# Reading a nanobody interface, one variant at a time

The starting design is a 120-residue nanobody (VHH) directed at a plasmid stabilization protein from Moraxella.

Target sequence: MYTIEFDPDYEQELEFILTGIVLDYTVAYAEKIVAIIDDTIQTLKHQPKLFAIYADVPMYRKFLIDGKYAIFYIANDDAKTVRIVHIFPAVRDLPYLLQ

Starting design: QVQLQESGGGLVQPGGSLRLSCTASESIRNIAMVGWYRQISGKERELVARILLRRDFRDYSDSVKGRFTITRDNTKNTVYLQMNSLKRGDTAVYYCNAYTIRGGTLTEIWGQGTQVTVSS

Predicted structure:
């Protein structure tokens, strides 16, 4: 139903996170994180408003991956798109990082 | 899809050296990570060396530290494995592996492998 778009910022942030996981943990864990992200994004194709609006930056909706990473996206009903805009570790300074 | 081609394998005596090459069909600037793995007969494939291309960080298995060096040449889209002080236990098929991120998807790619034989 909805088309998925990825911002270049998200892609760079994902690469940085995944390579950090490989350094600190394992390639297998990096693959697990990617698999969870992919499954969630497939769900968003049919349920673009599944996750709550992020109160601090209400243009975004947010979901967590493995309790450790926050993904931010915008659902656009007029364009029928879900635009994946950021991924960050789930830390307390998220509003600053989203500016 | 990115394709990987290994070369440089062969027969070498103990104490000798070989340089393996892994050439990508596209610019390696689009590749997040390249690794060399090996499969010793009767064993599972194991990591030998890995380079995180955007961080320029290199990681080695304990069994090859100080003997093997992973390097890259962006102009040739090639990652090298310099193998010095080779031992009979280094005999294996060596595989190049890469991870790319495209459209938010992590994709794993393997080469076909190159045989390295260390024998007198």
């Amino acid at each position: 139903m909805y088309t998925i778009e990825f911002d270049p910022d998200y892609e760079q942030e994902l690469e940085f996170i995944l390579t950090g996981i490989v350094l600190d943990y394992t390639v297998a864990y990096a693959e697990k994180i990617v698999a969870i992200i992919d499954d969630t994004i497939q769900t968003l194709k049919h349920q673009p408003k599944l996750f709550a609006i992020y109160a601090d930056v209400p243009m975004y909706r947010k979901f967590l991956i493995d309790g450790k990473y926050a993904i931010f996206y915008i659902a656009n009903d007029d364009a029928k798109t879900v635009r994946i805009v950021h991924i960050f570790p789930a830390v307390r300074d998220l509003p600053y990082l989203l500016q | 899809q990115v394709q990987l081609q290994e070369s440089g394998g062969g027969l070498v005596q103990p104490g000798g050296s070989l340089r393996l090459s892994c050439t990508a069909s596209e610019s390696i600037r689009n590749i997040a990570m390249v690794g060399w793995y090996r499969q010793i007969s009767g064993k599972e494939r194991e990591l030998v060396a890995r380079i995180l291309l955007r961080r320029d960080f290199r990681d080695y298995s304990d069994s090859v530290k100080g003997r093997f060096t992973i390097t890259r040449d962006n102009t040739k889209n090639t990652v090298y494995l310099q193998m010095n002080s080779l031992k009979r236990g280094d005999t294996a098929v060596y595989y190049c592996n890469a991870y790319t991120i495209r459209g938010g998807t992590l994709t794993e790619i393997w080469g076909q492998g190159t045989q390295v034989t260390v024998s007198s």

Numbering is sequential along each chain, with no antibody scheme applied. Nothing here is tested at the bench: structures and effects on binding all come from a model.

The nanobody lies against a helical face of the target. In CDR1, A32 meets target E15 and M33 meets target V22. In CDR2, R50 rests on target V22, and L52 and F57 on target L23. Binder R54 forms a salt bridge with target E15, while R55 leans on target F16 and hydrogen-bonds to T19. In CDR3, Y99 covers target V27, I101 touches target L14, E15 and L18, and L106 reaches target L18 and V34. Binder E108 sits near the like charge of target E31.

Every substitution is in the binder. Each variant is built from and compared with the working design, the best so far.

## 1. R55Q + I101R

What happens when CDR2 gives up an arginine and CDR3 gains one?

Result: Predicted binding is reduced, and the variant cannot be placed reliably. R55 loses the side chain that engages target F16 and T19, while position 101 brings a charge toward target L14 and L18. Either could be costly.

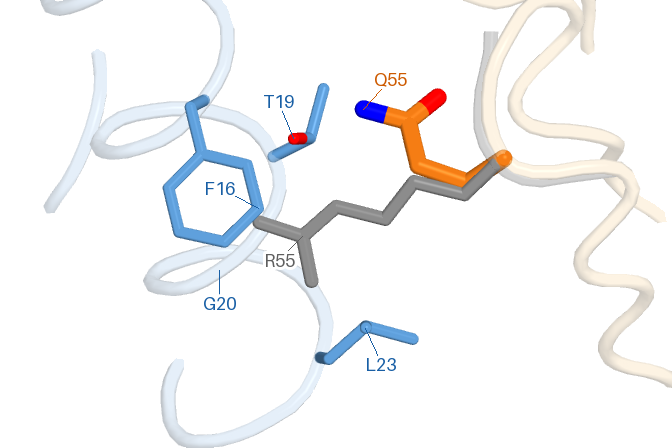
R55Q, laid onto the earlier pose, near target F16, T19 and L23, with the old side chain gray, the new orange and target residues blue. These views use one predicted model apiece and draw its polar contacts as dashes; the text goes by what most predictions agree on, which may be fewer bonds.

## 2. A32F + R50K + L52G

How does a larger residue in CDR1 combine with smaller ones in CDR2?

Result: The variant underperforms in silico, with an uncertain pose. Glycine removes the leucine that covers target L23, a plausible cost, but the changes beside target E15 and V22 cannot be judged separately.

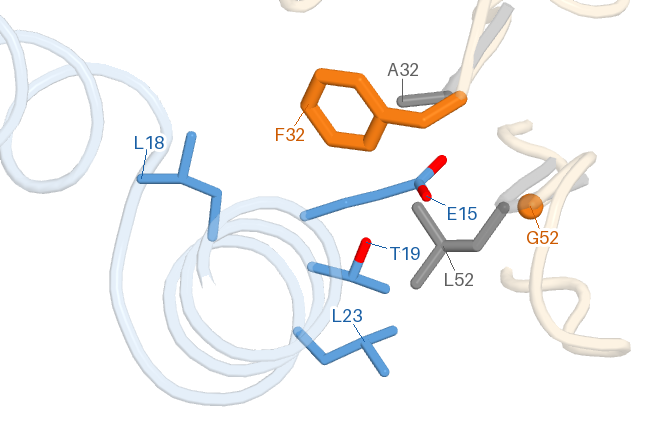
A32F and L52G near target E15, L18, T19 and L23.

## 3. L106I + E108L

What comes of rebranching a CDR3 leucine and removing a nearby acid?

Result: The pair is predicted to impair binding. E108L should relieve repulsion from target E31, but isoleucine may fit target L18 and V34 less well than leucine. With no dependable pose, this remains a guess.

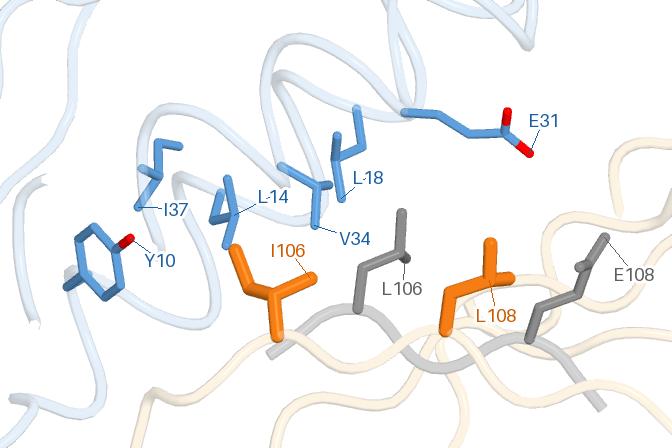
L106I and E108L near target L18, E31 and V34.

## 4. A32N + R50L + F57K

What if polar and nonpolar residues are redistributed across CDR1 and CDR2?

Result: This variant is predicted to bind more weakly, and its placement is unclear. Leucine looks reasonable beside target V22, and asparagine beside target E15, but lysine offers target L23 a charged neighbour instead of an aromatic ring.

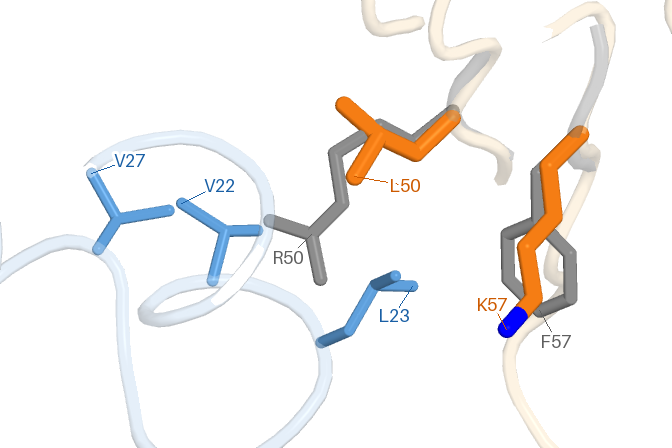
R50L and F57K, laid onto the earlier pose, near target V22, L23 and V27.

## 5. L52F + G104I

What does extra hydrophobic bulk do in CDR2 and CDR3?

Result: Predicted binding is reduced, with no trustworthy pose. A ring may crowd the spot where L52 meets target L23. G104 only grazes target L14, but replacing it also restricts the loop's backbone.

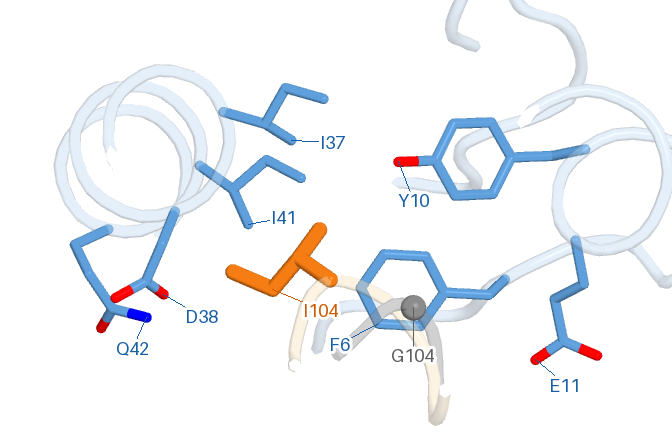
G104I near target F6, Y10, I37 and D38.

## 6. V34I + R55I + G104T

How does the design respond to a β-branched substitution in each CDR?

Result: It is predicted to bind worse, and the model settles on no clear arrangement. Binder V34 has no stable target contact, so its replacement might act through the nanobody's fold. Isoleucine also cannot supply R55's hydrogen bond to target T19. The cause is unresolved.

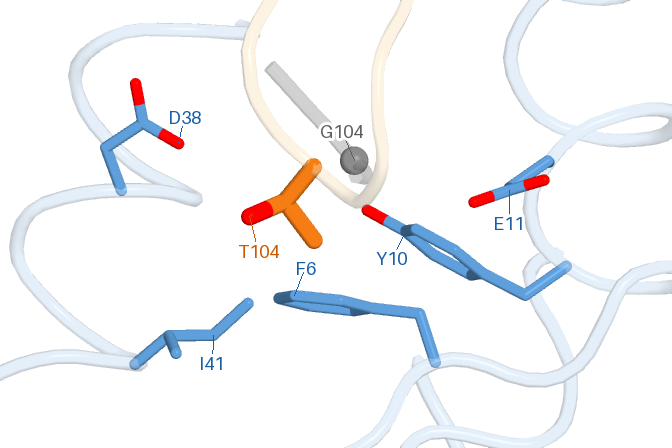
G104T near target F6, Y10 and D38.

## 7. Y99F + R102L

What follows from making two CDR3 residues less polar?

Result: Predicted binding is essentially unchanged. F99 covers target V27 as tyrosine does, suggesting the hydroxyl is dispensable, and position 102 stays disengaged. Binder R50 gains a hydrogen bond to the target L23 backbone, and L106 reaches target E31, without net benefit. The starting design remains the working design.

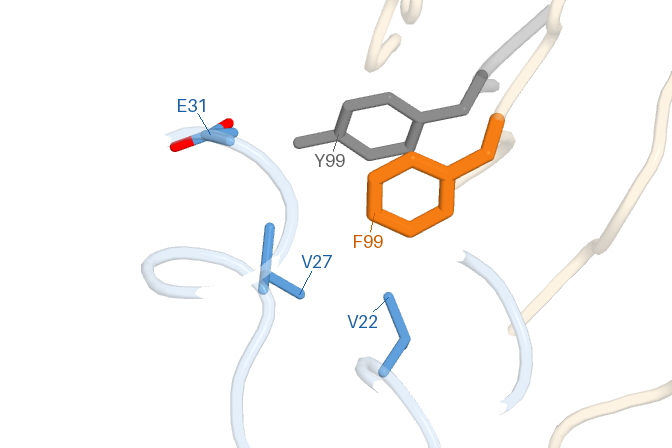
Y99F near target V22, V27 and E31.

## 8. G103P + G104T

What happens when both adjacent glycines in CDR3 are replaced?

Result: The pair is predicted to improve binding greatly. The glycines only brush target F6, E11 and L14. Now P103 presses against target F6 and E11, its backbone hydrogen-bonding to Y10, while T104 settles against target F6 and D38.

The loop gains contact surface and is probably stiffer, lowering the cost of ordering it. G104T also appears in the unsuccessful variant 6, so credit belongs to the pair. Both substitutions enter the working design.

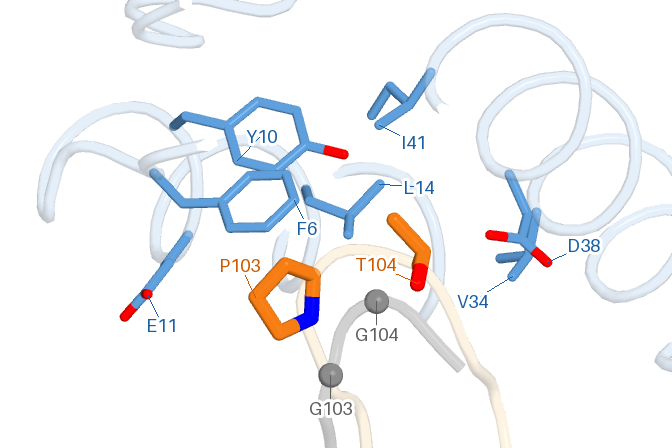
G103P and G104T near target F6, Y10, E11 and D38, with the old binder laid onto the new pose.

## 9. R55I + F57H + Y99F

How much do an arginine and two aromatic side chains matter?

Result: Predicted binding stays about level. I55 and H57 no longer hold steady contact with target F16, T19 or L23, and binder R50 loses a hydrogen bond to the target V22 backbone. F99 still covers target V22 and V27. The lost contacts seem to contribute little here, and the variant is set aside.

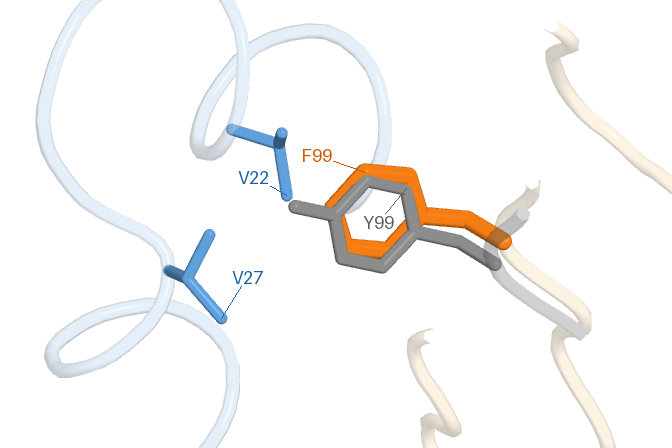
Y99F near target V22 and V27.

## 10. R55N + F57Y + L106V

What about more polar groups in CDR2 and a shorter residue in CDR3?

Result: The variant underperforms badly in silico. V106 sits closer to target A30, E31 and V34, but positions 55 and 57 disengage and R50 loses its hydrogen bond. Variant 9 tolerates similar losses, so the added separation of R54 from target E15, and I101 from target L14, may matter more.

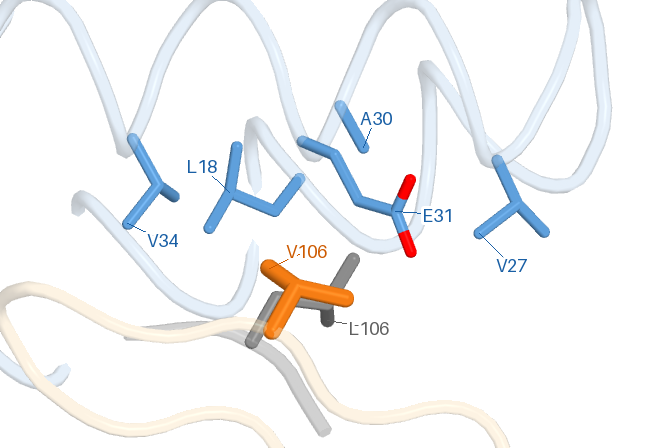
L106V near target A30, E31 and V34.

## 11. L52M + E108D

What do two conservative exchanges achieve?

Result: Predicted binding is sharply reduced. M52 still meets target T19 and L23, while D108 loses a faint contact with target V27. Binder R55 gains a hydrogen bond to the target F16 backbone, but R50 lets go of target V22 and L23, and Y99 of V22. These modest shifts do not fully explain the drop.

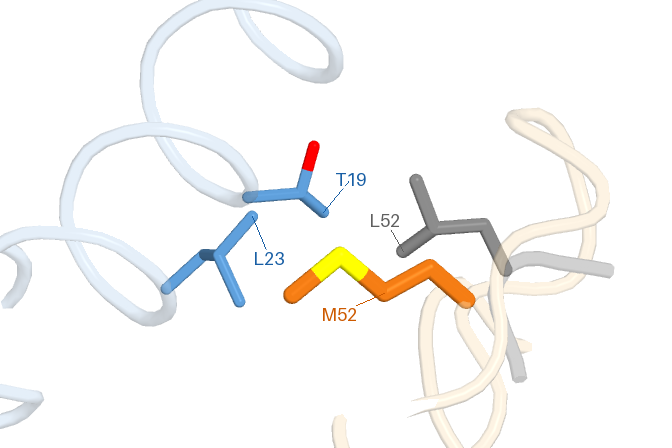
L52M near target T19 and L23.

## 12. L52I + F57N + Y99S

What if two aromatics become small and polar, alongside a leucine-to-isoleucine exchange?

Result: Predicted binding hardly moves. I52 keeps target T19 and L23, and N57 still touches L23, though S99 leaves target V22 and V27. Binder R50 trades its hydrogen bond and L23 contact for packing against target V22, and R55 bonds to the target F16 backbone. Neither ring appears essential, and the working design stands.

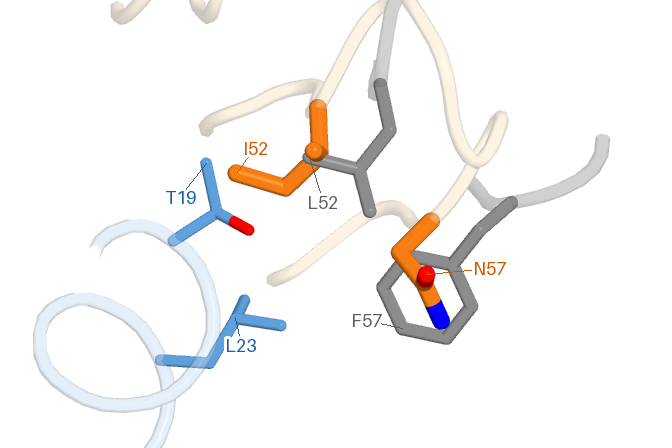
L52I and F57N near target T19 and L23.

## 13. A32F + I101L

How does a CDR1 phenylalanine combine with a CDR3 leucine?

Result: The variant is predicted to bind more tightly. Where alanine touches only target E15, F32 spreads across E15, L18, T19 and V22. L101 keeps target E15 and L18 but releases L14, and L106 gains target E31.

Covering this largely nonpolar helix surface plausibly outweighs losses in CDR2, including R55's hydrogen bond to target T19. A32F has different partners in variant 2 and is never tested alone. Both substitutions are carried forward.

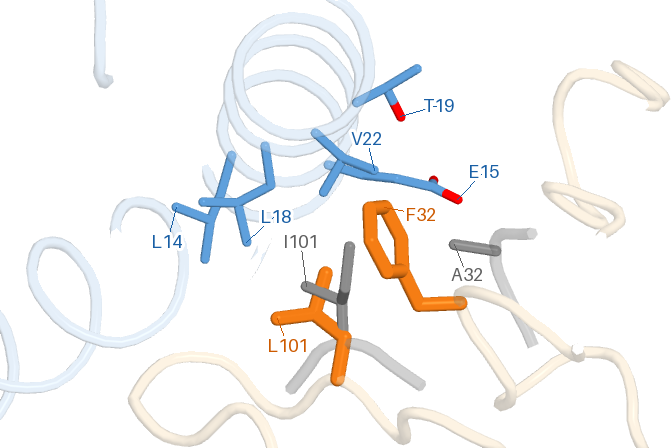
A32F and I101L near target E15, L18, T19 and V22.

## 14. R102P + P103A + L106Y

What happens when the proline moves back one position and residue 106 becomes aromatic?

Result: The variant is predicted to bind far worse, and its pose becomes uncertain. Moving proline may distort the turn that meets target F6, Y10 and E11. Tyrosine may also be too large against target A30, E31 and V34.

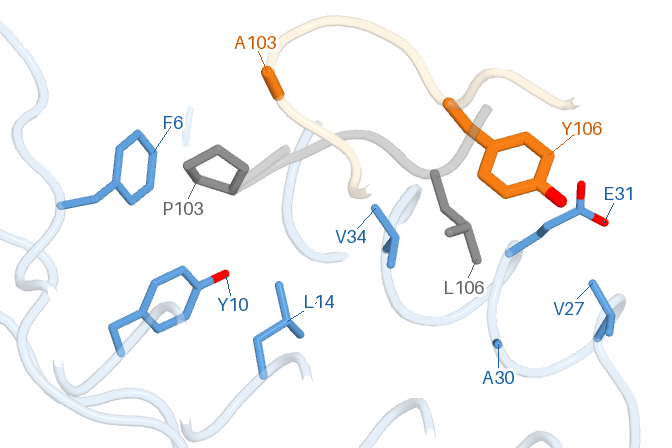
P103A and L106Y, laid onto the earlier pose, near target F6, Y10, A30 and V34.

## 15. R54L + F57H

What is the effect of exchanging a CDR2 arginine for leucine and a phenylalanine for histidine?

Result: Predicted binding is about the same. L54 gives up the salt bridge but lies against target E15 and F16. H57 keeps target L23, and L52 gains target V22. Nonpolar contact may compensate for an exposed ion pair. Neither substitution is adopted here.

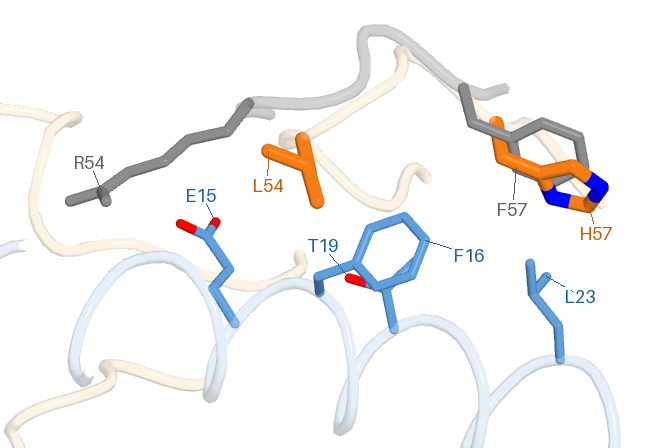
R54L and F57H near target E15, F16 and L23.

## 16. F57W + T104P

What do a bigger CDR2 ring and a second consecutive proline bring?

Result: They are predicted to impair binding severely. W57 keeps target L23, and P104 keeps target F6 and D38. However, P103 loses target E11 and its hydrogen bond to Y10, and M33 leaves target V22. The added proline may force an unsuitable loop shape, though tryptophan could share the blame.

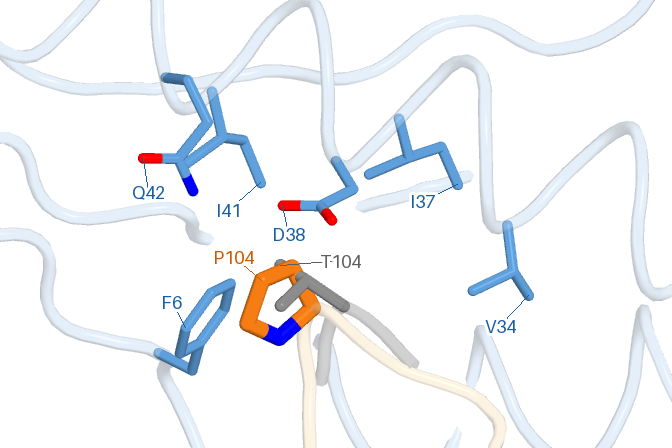
T104P near target F6, V34, D38 and I41.

## 17. R54L + R55I + R102G

How does the design fare with three arginines replaced?

Result: Predicted binding is improved. L54 again trades the salt bridge for contact with target E15 and F16, and I55 rests on target T19, which R55 by now only skims. G102, like the arginine, merely brushes target L14. Binder T104 gains a hydrogen bond to target D38 and L52 reaches target V22, although P103 loses target E11.

R54L and R55I each appear earlier without net gain, so the benefit may depend on their pairing or on glycine letting CDR3 settle. All three join the working design.

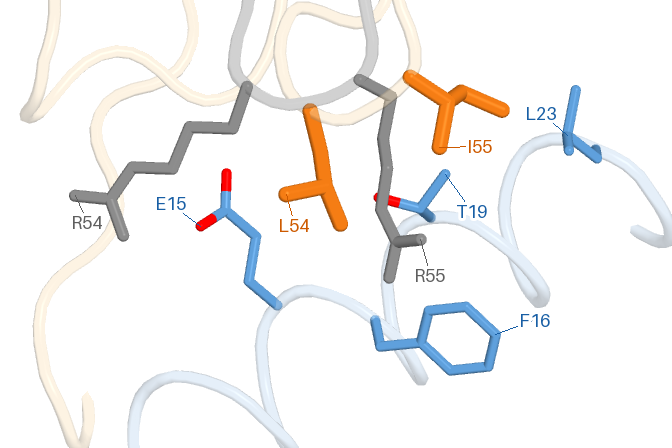
R54L and R55I near target E15, F16 and T19.

## 18. L52N + L101V

What if one leucine turns polar and another becomes shorter?

Result: The variant is predicted to bind much more weakly, with no reliable pose. Asparagine is a poor chemical match for target V22 and L23, and valine may not reach target E15 and L18 as leucine does.

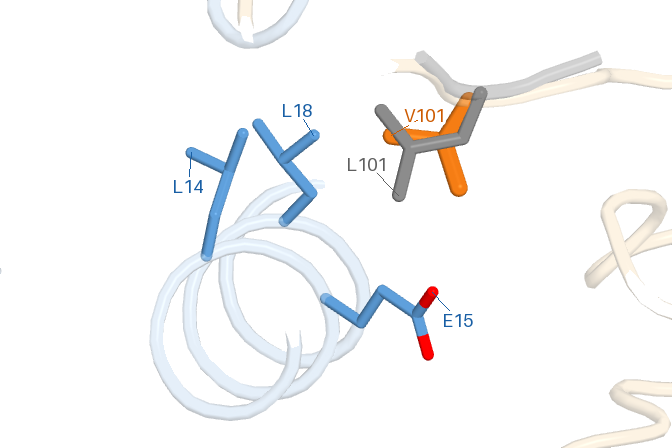
L101V near target L14, E15 and L18.

## 19. M33W + Y99D + L101I

What comes of adding a tryptophan and an aspartate while restoring I101?

Result: Predicted binding falls steeply, and placement is uncertain. Tryptophan may crowd target V27, and aspartate puts a negative charge where Y99 meets target V27 and E31. Isoleucine, beside target E15 and L18, is a less likely culprit, since earlier working designs carry it.

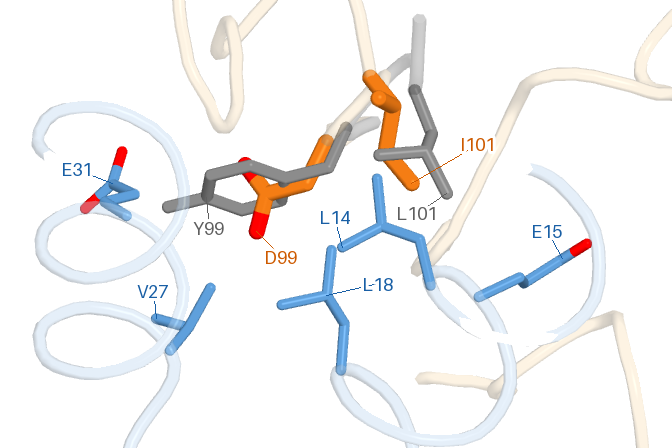
Y99D and L101I, laid onto the earlier pose, near target E15, L18, V27 and E31.

## The final design

Variant 17 is the best overall, carrying A32F + R54L + R55I + I101L + R102G + G103P + G104T. It far outperforms the starting design in silico, and its interface is modelled with confidence.

Final sequence: QVQLQESGGGLVQPGGSLRLSCTASESIRNIFMVGWYRQISGKERELVARILLLIDFRDYSDSVKGRFTITRDNTKNTVYLQMNSLKRGDTAVYYCNAYTLGPTTLTEIWGQGTQVTVSS

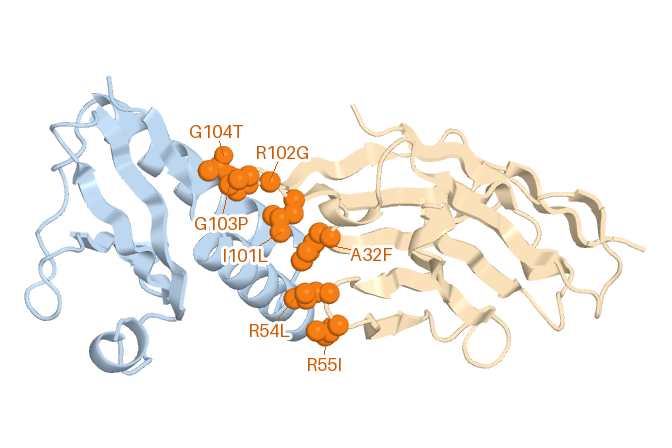
The final complex, with the target pale blue, the binder pale orange and side chains that differ from the start as orange spheres.

## What this target wants

The predictions favor a shaped CDR3 tip against target F6, Y10 and D38. Binder P103 and T104 bring the largest gain together, and in the final design they pair close contact with hydrogen bonds to target Y10 and D38.

Along the target helix from E15 to L23, the predictions favor nonpolar cover: an aromatic at binder position 32, leucine at 101, and branched aliphatic residues at 52, 54 and 55. The salt bridge to target E15 appears replaceable. Binder M33 and L106 extend the cover to target V27, A30, E31 and V34, while positions 57 and 99 tolerate some smaller, uncharged residues.

The predictions disfavor shifting or doubling the CDR3 proline, straying from leucine or isoleucine at 52 and 101, replacing L106, enlarging F57, and placing charge against the target's nonpolar surface. Because substitutions always arrive in groups, these warnings apply most firmly to the combinations tried.